User: What chemical problem does this site on a GntR-family regulatory protein from Micromonosporaceae pose for a nanobody?

Model: It mixes exposed aromatic and aliphatic side chains with arginines and polar groups, across helices and adjoining strands. A binder has to cover greasy surface without leaving buried polar groups unpaired. All the structures and changes in binding here come from computation, not measurement.

User: These are the sequences, each numbered sequentially, with no antibody scheme.

Target: MPAKPKWAQLADHLRGQIASGELAPGDKLPSTAQLCQEHGVSTIVVRQAIFALRTEGLVEGVQGVGVFVAERPES

Starting nanobody: QVQLVESGGGLVQAGGSLRLSCAASGSISDLQFIGWYRQAPGKQRDFLAVITSGGSTSYADSVKGRFTISRDNAKNTAYLQMNSLKVEDTAVYYCAADEKGRPDTVYWGQGTQVTVSS

Here is the predicted structure of the unmutated complex.
Amino acid sequence: MPAKPKWAQLADHLRGQIASGELAPGDKLPSTAQLCQEHGVSTIVVRQAIFALRTEGLVEGVQGVGVFVAERPES
Amino acid sequence: QVQLVESGGGLVQAGGSLRLSCAASGSISDLQFIGWYRQAPGKQRDFLAVITSGGSTSYADSVKGRFTISRDNAKNTAYLQMNSLKVEDTAVYYCAADEKGRPDTVYWGQGTQVTVSS
């Protein structure tokens, strides 16, 4: 099986934390720097994972503050 | 603020091809990620493909081998080449992007309808 991209692996991990409630609606995600350090990945990998979660409606960005778990978005 | 405009949708027979365009009002070179998505009536929006500023691509399994995403910074446009179209591909297709250094904003296009007839 071809290897899953690092950004997709990170997105799956965060998605799982949101689904389990480990990251609850309204919770702030770790910063880009923290995610880079925790997962051993580059800034671009983190941003791509977050972009995926944002396009899925699972998280929302607040400029100058951070990225937050969405309050159960409408599909 | 970036505006994205999709075009290239239409009616096509199963087995046919279409190329969708996503034109940006600002400089596309300022966009870190550009992605294509689709939504059929009554269904959730599906991820299809994403391309980075460096040219790396990723695809959903459902379209891998049939769809190709690309970007042309000189023409300020991203593309989705869709081959071997199926009736199940019928949907409104959207592009979305973010800017480099601004991960808090995702810009969406208005969508373009693709209808595949048997």

Each mutant is compared with the baseline, the best design so far. What happens with G35Y, T52R and P103A together? The binder's G35 in CDR1 grazes the target's F51, T52 in CDR2 grazes Q48, and the backbone of P103 in CDR3 hydrogen-bonds to R54.

Model: The modelled interaction gets much weaker, and no reliable pose emerges. Tyrosine and arginine may be too large where small residues face the target, but no single mutation can be blamed.

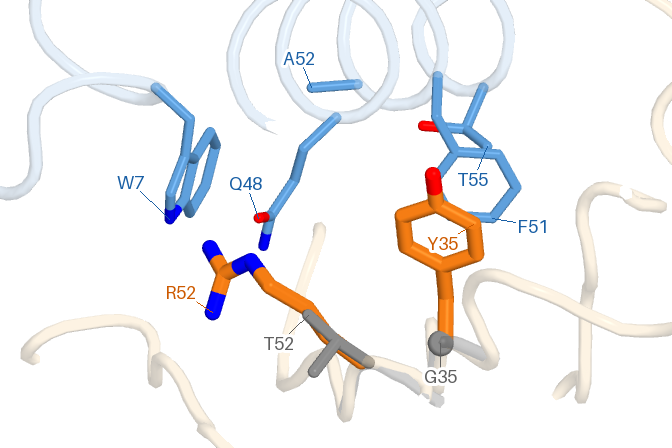
T52R and G35Y overlaid on the starting pose near the target's W7, Q48, F51, A52 and T55, with old side chains gray, new ones orange and target residues blue. The close-ups each come from a single predicted structure, whose polar contacts are dashed; the text goes by what most predictions agree on, which may be fewer bonds.

User: What about D98N? This CDR3 aspartate rests against the target's F51.

Model: It is predicted to be very harmful, leaving the nanobody's placement uncertain. Asparagine keeps the shape but drops the charge, which may matter in this starting design with the target's R54 nearby. The contact with F51 does not explain the loss.

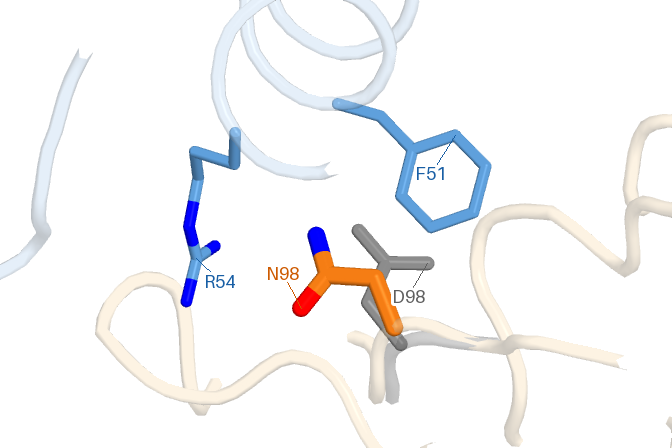
D98N overlaid on the starting pose, with the target's F51 and R54.

User: Its neighbor A97 only brushes the target's F51. How does A97D fare?

Model: That is expected to hurt badly, and the prediction settles on no clear complex. A carboxylate in this probably sheltered spot would shed water and find only an aromatic ring in return.

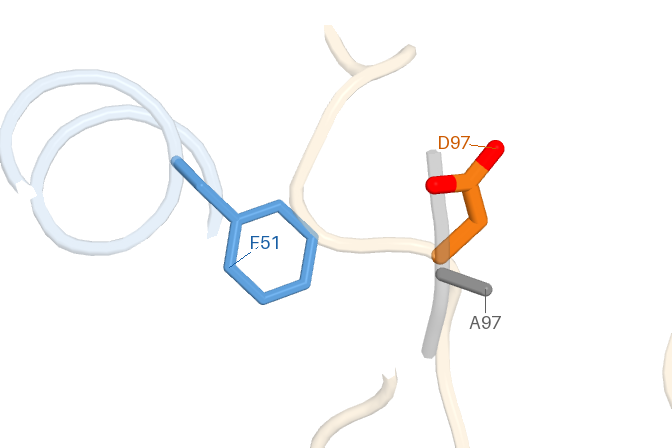
A97D overlaid on the starting pose, beside the target's F51.

User: In CDR1, Q32 makes faint contact with the target's I44. What does Q32E do?

Model: The modelled interaction gets stronger, and this mutant becomes the baseline. E32 lies against the target's R47 and forms a salt bridge with it. Glutamate has the same reach as glutamine, so the gain probably comes from placing a negative charge beside that arginine.

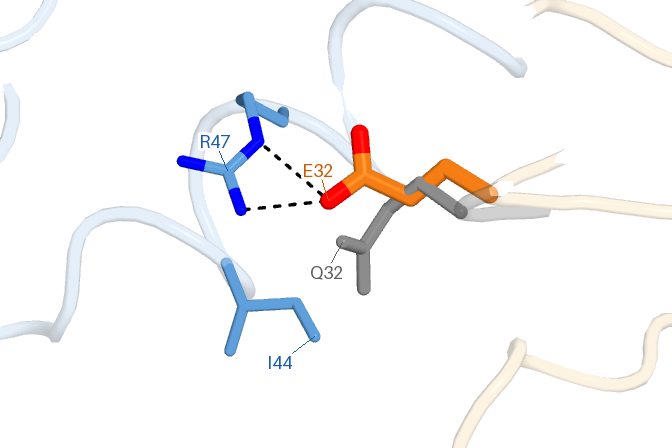
Q32E with the target's I44 and R47.

User: And F33Q, D98Y and T105Q together? F33 in CDR1 nestles against the target's I44, R47, Q48 and F51. In this baseline D98 touches F51 and forms a salt bridge with R54, which also hydrogen-bonds to the backbone of T105 in CDR3.

Model: The combination is predicted to be very harmful, with no dependable binding mode. It removes both a central aromatic ring and a charge pair, and either loss could be responsible.

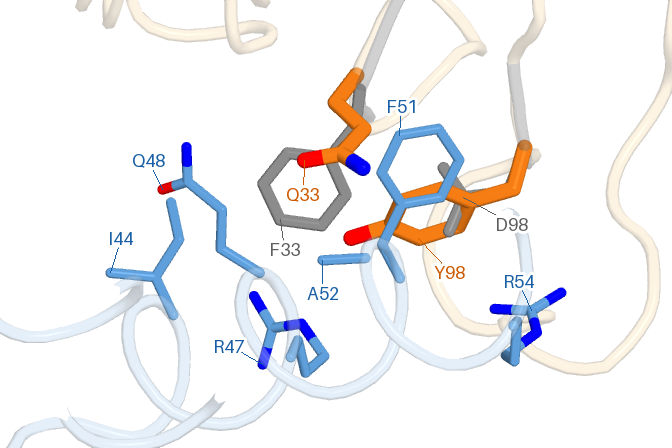
F33Q and D98Y overlaid on the baseline pose, with the target's I44, R47, Q48, F51, A52 and R54.

User: Take V50S, S58I and P103Q. In CDR2, V50 lightly touches the target's W7, Q48 and F51, while S58 sits against W7 and hydrogen-bonds to it. P103 has its backbone bond to R54.

Model: The modelled interaction gets far weaker, and the pose is unresolved. Isoleucine cannot make serine's side-chain hydrogen bond, and serine offers less nonpolar surface than valine. Both are plausible costs, though this mutant cannot separate them from P103Q.

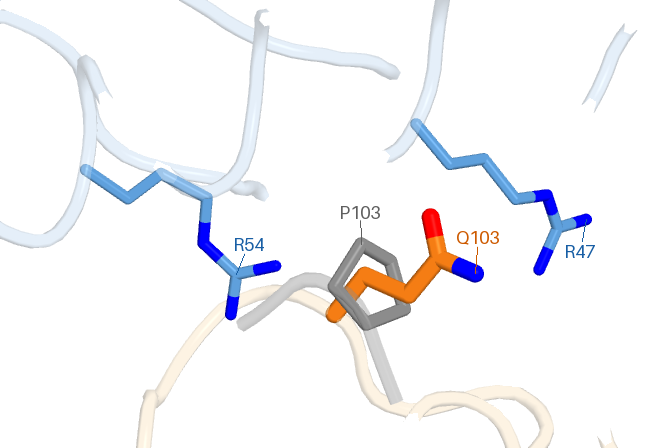
P103Q with the target's R47 and R54.

User: How about F33R alone, replacing the ring that meets the target's I44, R47, Q48 and F51?

Model: It is expected to hurt a great deal, and no convincing complex forms. Arginine probably fills the ring's place poorly, and it brings a positive charge close to the target's R47.

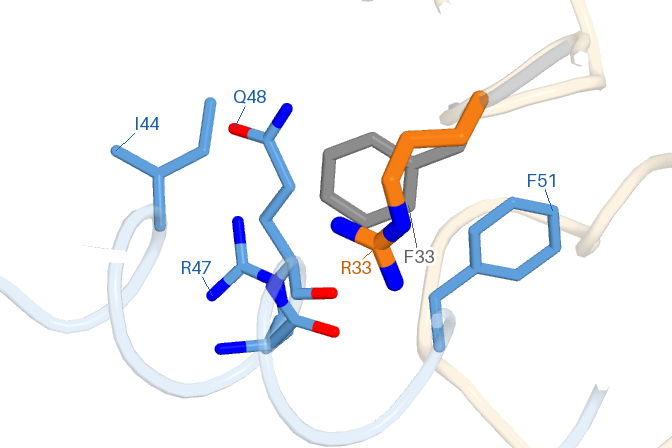
F33R overlaid on the baseline pose, among the target's I44, R47, Q48 and F51.

User: K100 in CDR3 has no lasting contact with the target. What comes of K100I?

Model: It is predicted to be harmless, with no clear gain, so the baseline keeps lysine. Isoleucine makes no lasting contact either, which probably explains why such different chemistry matters so little.

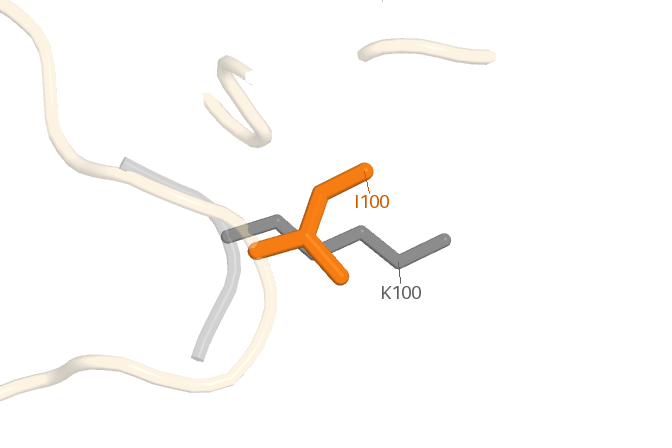
K100I, with no target residue near enough to draw.

User: What if F33, against the target's I44, R47, Q48 and F51, is changed by F33L?

Model: The modelled interaction gets weaker, so F33 stays. Leucine still meets R47, Q48 and F51 but no longer reaches I44. The binder's framework Y37 picks up contact with F51, while T105 loses its backbone bond to R54. Being hydrophobic seems to preserve the pose, but the broader ring appears to fill the space better.

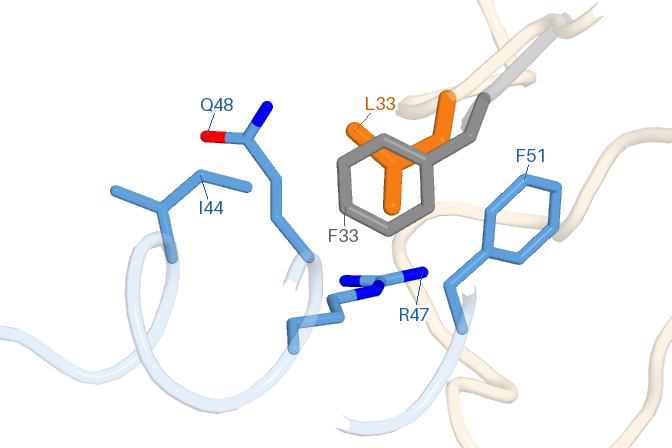
F33L with the target's I44, R47, Q48 and F51.

User: V50 skims the target's W7, Q48 and F51. What is the prediction for V50F?

Model: It is predicted to be very harmful, and the nanobody finds no well-defined position. A light contact need not mean spare room: a rigid ring probably crowds the gap between those target residues.

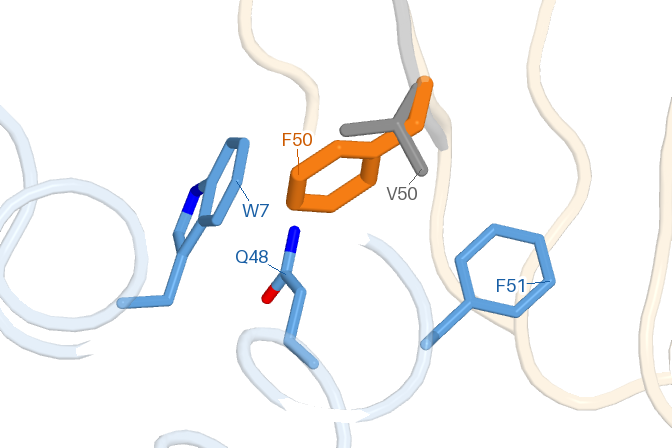
V50F overlaid on the baseline pose, near the target's W7, Q48 and F51.

User: Consider E32D with R102N. E32 has its salt bridge to the target's R47, and the backbone of R102 in CDR3 hydrogen-bonds to R54.

Model: This pair is expected to hurt severely, with no trustworthy pose. Aspartate keeps the charge but is one carbon shorter, so it may reach R47 poorly. R102N could also disturb the loop, and the two effects cannot be told apart.

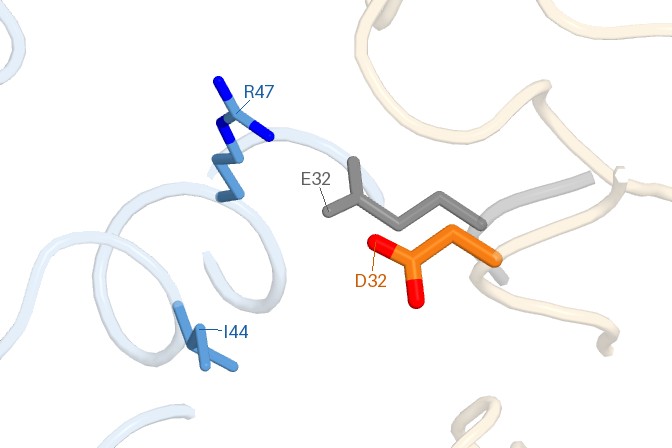
E32D with the target's I44 and R47.

User: What about T57P, D98N and D104L? T57 in CDR2 has no persistent target contact. D98 touches the target's F51 and pairs with R54, and D104 in CDR3 now only grazes R54, G61 and Q63.

Model: The modelled interaction gets stronger, and all three mutations enter the baseline. L104 settles against the target's G61 and V67, with its backbone hydrogen-bonded to R54. N98 keeps the F51 contact without the salt bridge, and P57 stays clear of the target. P103 now leans on R47, and both it and T105 lose their backbone bonds to R54.

Leucine plausibly suits the nonpolar strand surface better than aspartate, though no mutant isolates it. D98N alone is predicted to be very harmful in the starting design, so its effect evidently depends on the surrounding sequence.

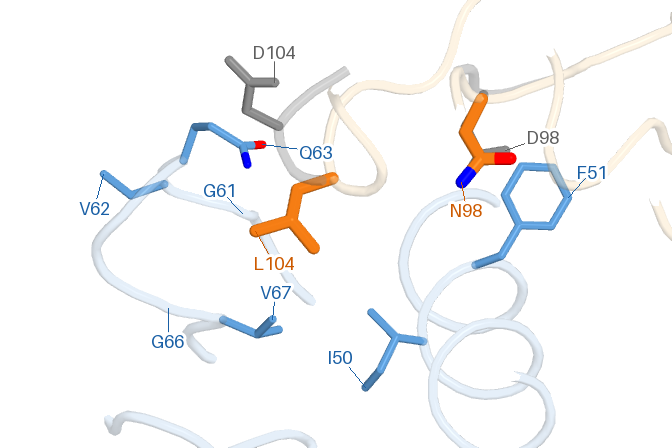
D104L and D98N with the target's I50, F51, G61, V62, Q63, G66 and V67.

User: With P103 leaning on the target's R47, what does P103A do alone?

Model: The modelled interaction stays about the same, and proline is retained. Alanine just brushes R47, which suggests that the proline ring's contact contributes little in this baseline.

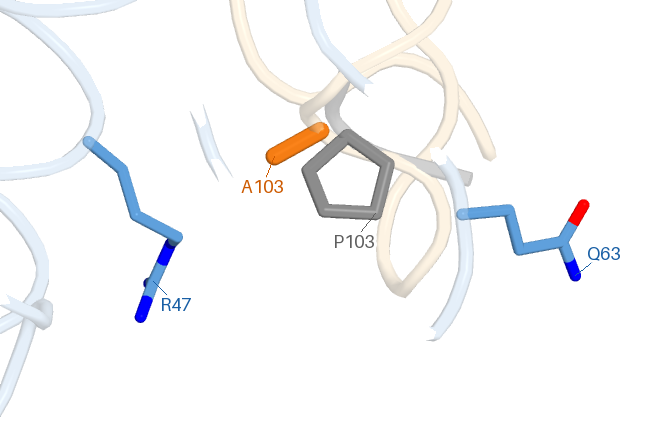
P103A with the target's R47 and Q63.

User: And F33Y, S58A and P103T? F33 contacts the target's I44, R47, Q48 and F51, S58 touches and hydrogen-bonds to W7, and P103 rests on R47.

Model: Together they are expected to hurt greatly, leaving the binding geometry undetermined. Tyrosine may push a hydroxyl into a snug site, and alanine removes the hydroxyl beside W7. Position 103 tolerates alanine, but that does not clear threonine.

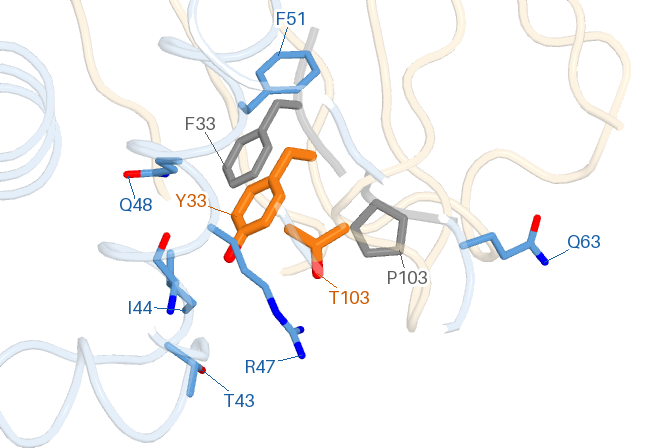
F33Y and P103T with the target's T43, I44, R47, Q48, F51 and Q63.

User: S58 lies against the target's W7 and hydrogen-bonds to it. How does S58N compare?

Model: It is predicted to be harmful, and serine stays. Asparagine keeps both the packing and a hydrogen bond to W7, so the contacts do not account for the drop. The larger amide may simply fit less comfortably.

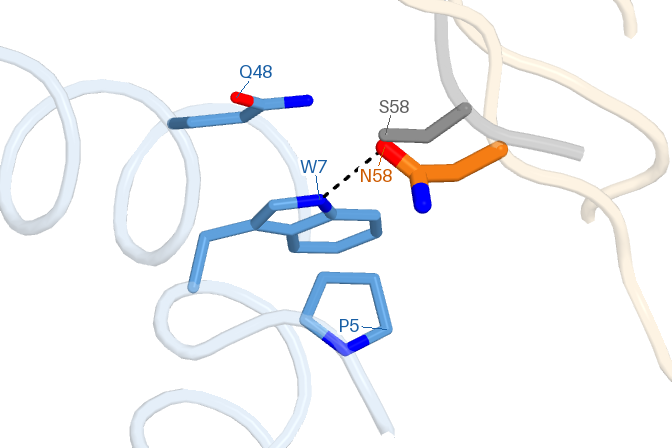
S58N with the target's P5, W7 and Q48.

User: What about K100I with V106L? K100 now grazes the target's R47, and V106 in CDR3 sits against F51 and R54.

Model: The pair is predicted to be helpful, and both join the baseline. L106 keeps F51 and R54 and extends to the target's T55, while the backbones of P103 and T105 regain their bonds to R54. I100 still only grazes R47. The longer leucine is the likelier contributor, filling more of the helix face, although K100I is tested alone only in an earlier baseline.

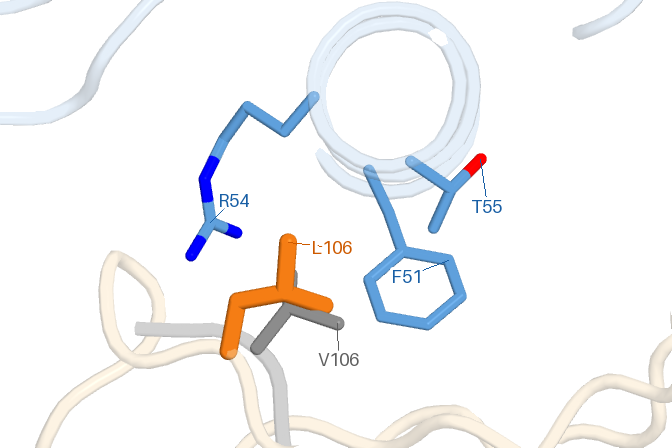
V106L with the target's F51, R54 and T55.

User: G101 in CDR3 makes no sustained contact with the target. What happens with G101D?

Model: It is expected to help, and it is carried forward. Aspartate makes no sustained contact either, so the contacts offer no explanation. It might restrict a flexible loop, or add charge that complements the target's arginines from a distance.

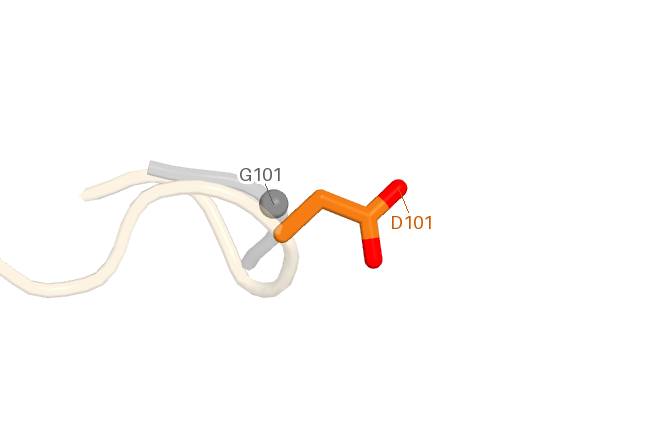
G101D, with no target residue near enough to draw.

User: In this baseline R102 has only slight contact with the target's Q63. What does R102Q do?

Model: It is predicted to be harmless but no improvement, so arginine remains. Glutamine sits more closely against Q63, yet that contact apparently adds little, and the positive charge seems dispensable here.

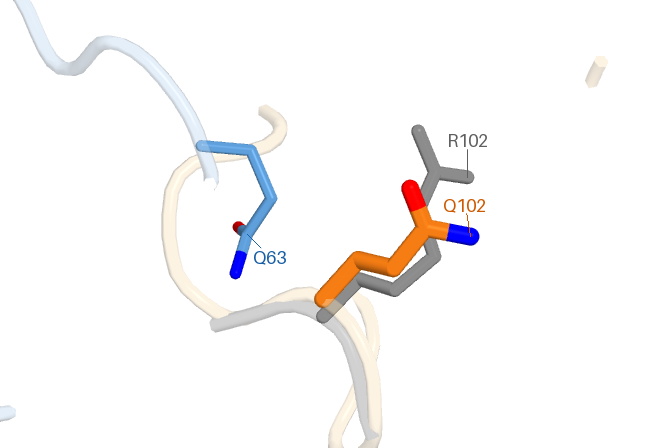
R102Q with the target's Q63.

User: How do E32Y and F33Q fare together? E32 pairs with the target's R47, and F33 contacts I44, R47, Q48 and F51.

Model: The modelled interaction gets much weaker, with no credible pose. Both the salt bridge and the phenyl ring at position 33 are removed. Each probably costs something, though their shares are unknown.

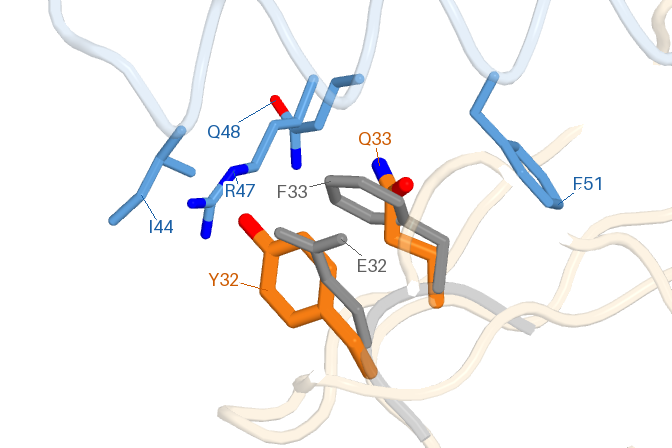
F33Q and E32Y with the target's I44, R47, Q48 and F51.

User: Which design comes out best overall?

Model: The one carrying Q32E, T57P, D98N, K100I, G101D, D104L and V106L. Its modelled interaction is far stronger than the starting nanobody's, and its interface is predicted with confidence.

Final nanobody: QVQLVESGGGLVQAGGSLRLSCAASGSISDLEFIGWYRQAPGKQRDFLAVITSGGSPSYADSVKGRFTISRDNAKNTAYLQMNSLKVEDTAVYYCAANEIDRPLTLYWGQGTQVTVSS

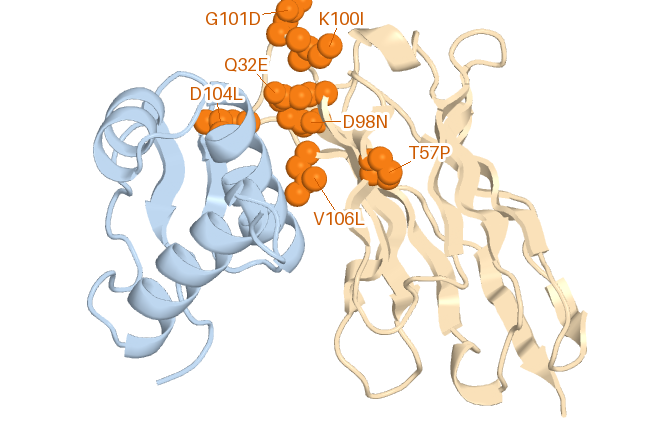
The whole final complex, with the target pale blue, the binder pale orange and side chains that differ from the start as orange spheres.

User: So what does this target want from a binder?

Model: The predictions favor nonpolar cover for the helix around the target's F51, with polar partners at its edges. On the binder, that means phenylalanine at 33, against I44, R47, Q48 and F51, and glutamate at 32 to pair with R47.

In CDR3 they favor leucine at 104 against the target's G61, Q63 and V67, and leucine at 106 against F51, R54 and T55, though each arrives alongside other mutations. The backbone of binder residues 103 to 105 hydrogen-bonds to R54. Aspartate is favored at 101 without a direct contact, while the side chains at 100, 102 and 103 show some freedom.

The target's W7 is best met by the binder's small S58 and V50, along with framework F47, while framework Y37 and W108 cover the target's T55. The predictions argue against arginine or leucine at 33, a bulky ring at 50, asparagine at 58 and a carboxylate at 97. They also advise caution in removing the charge at 98, which is tolerated only in the company of other mutations.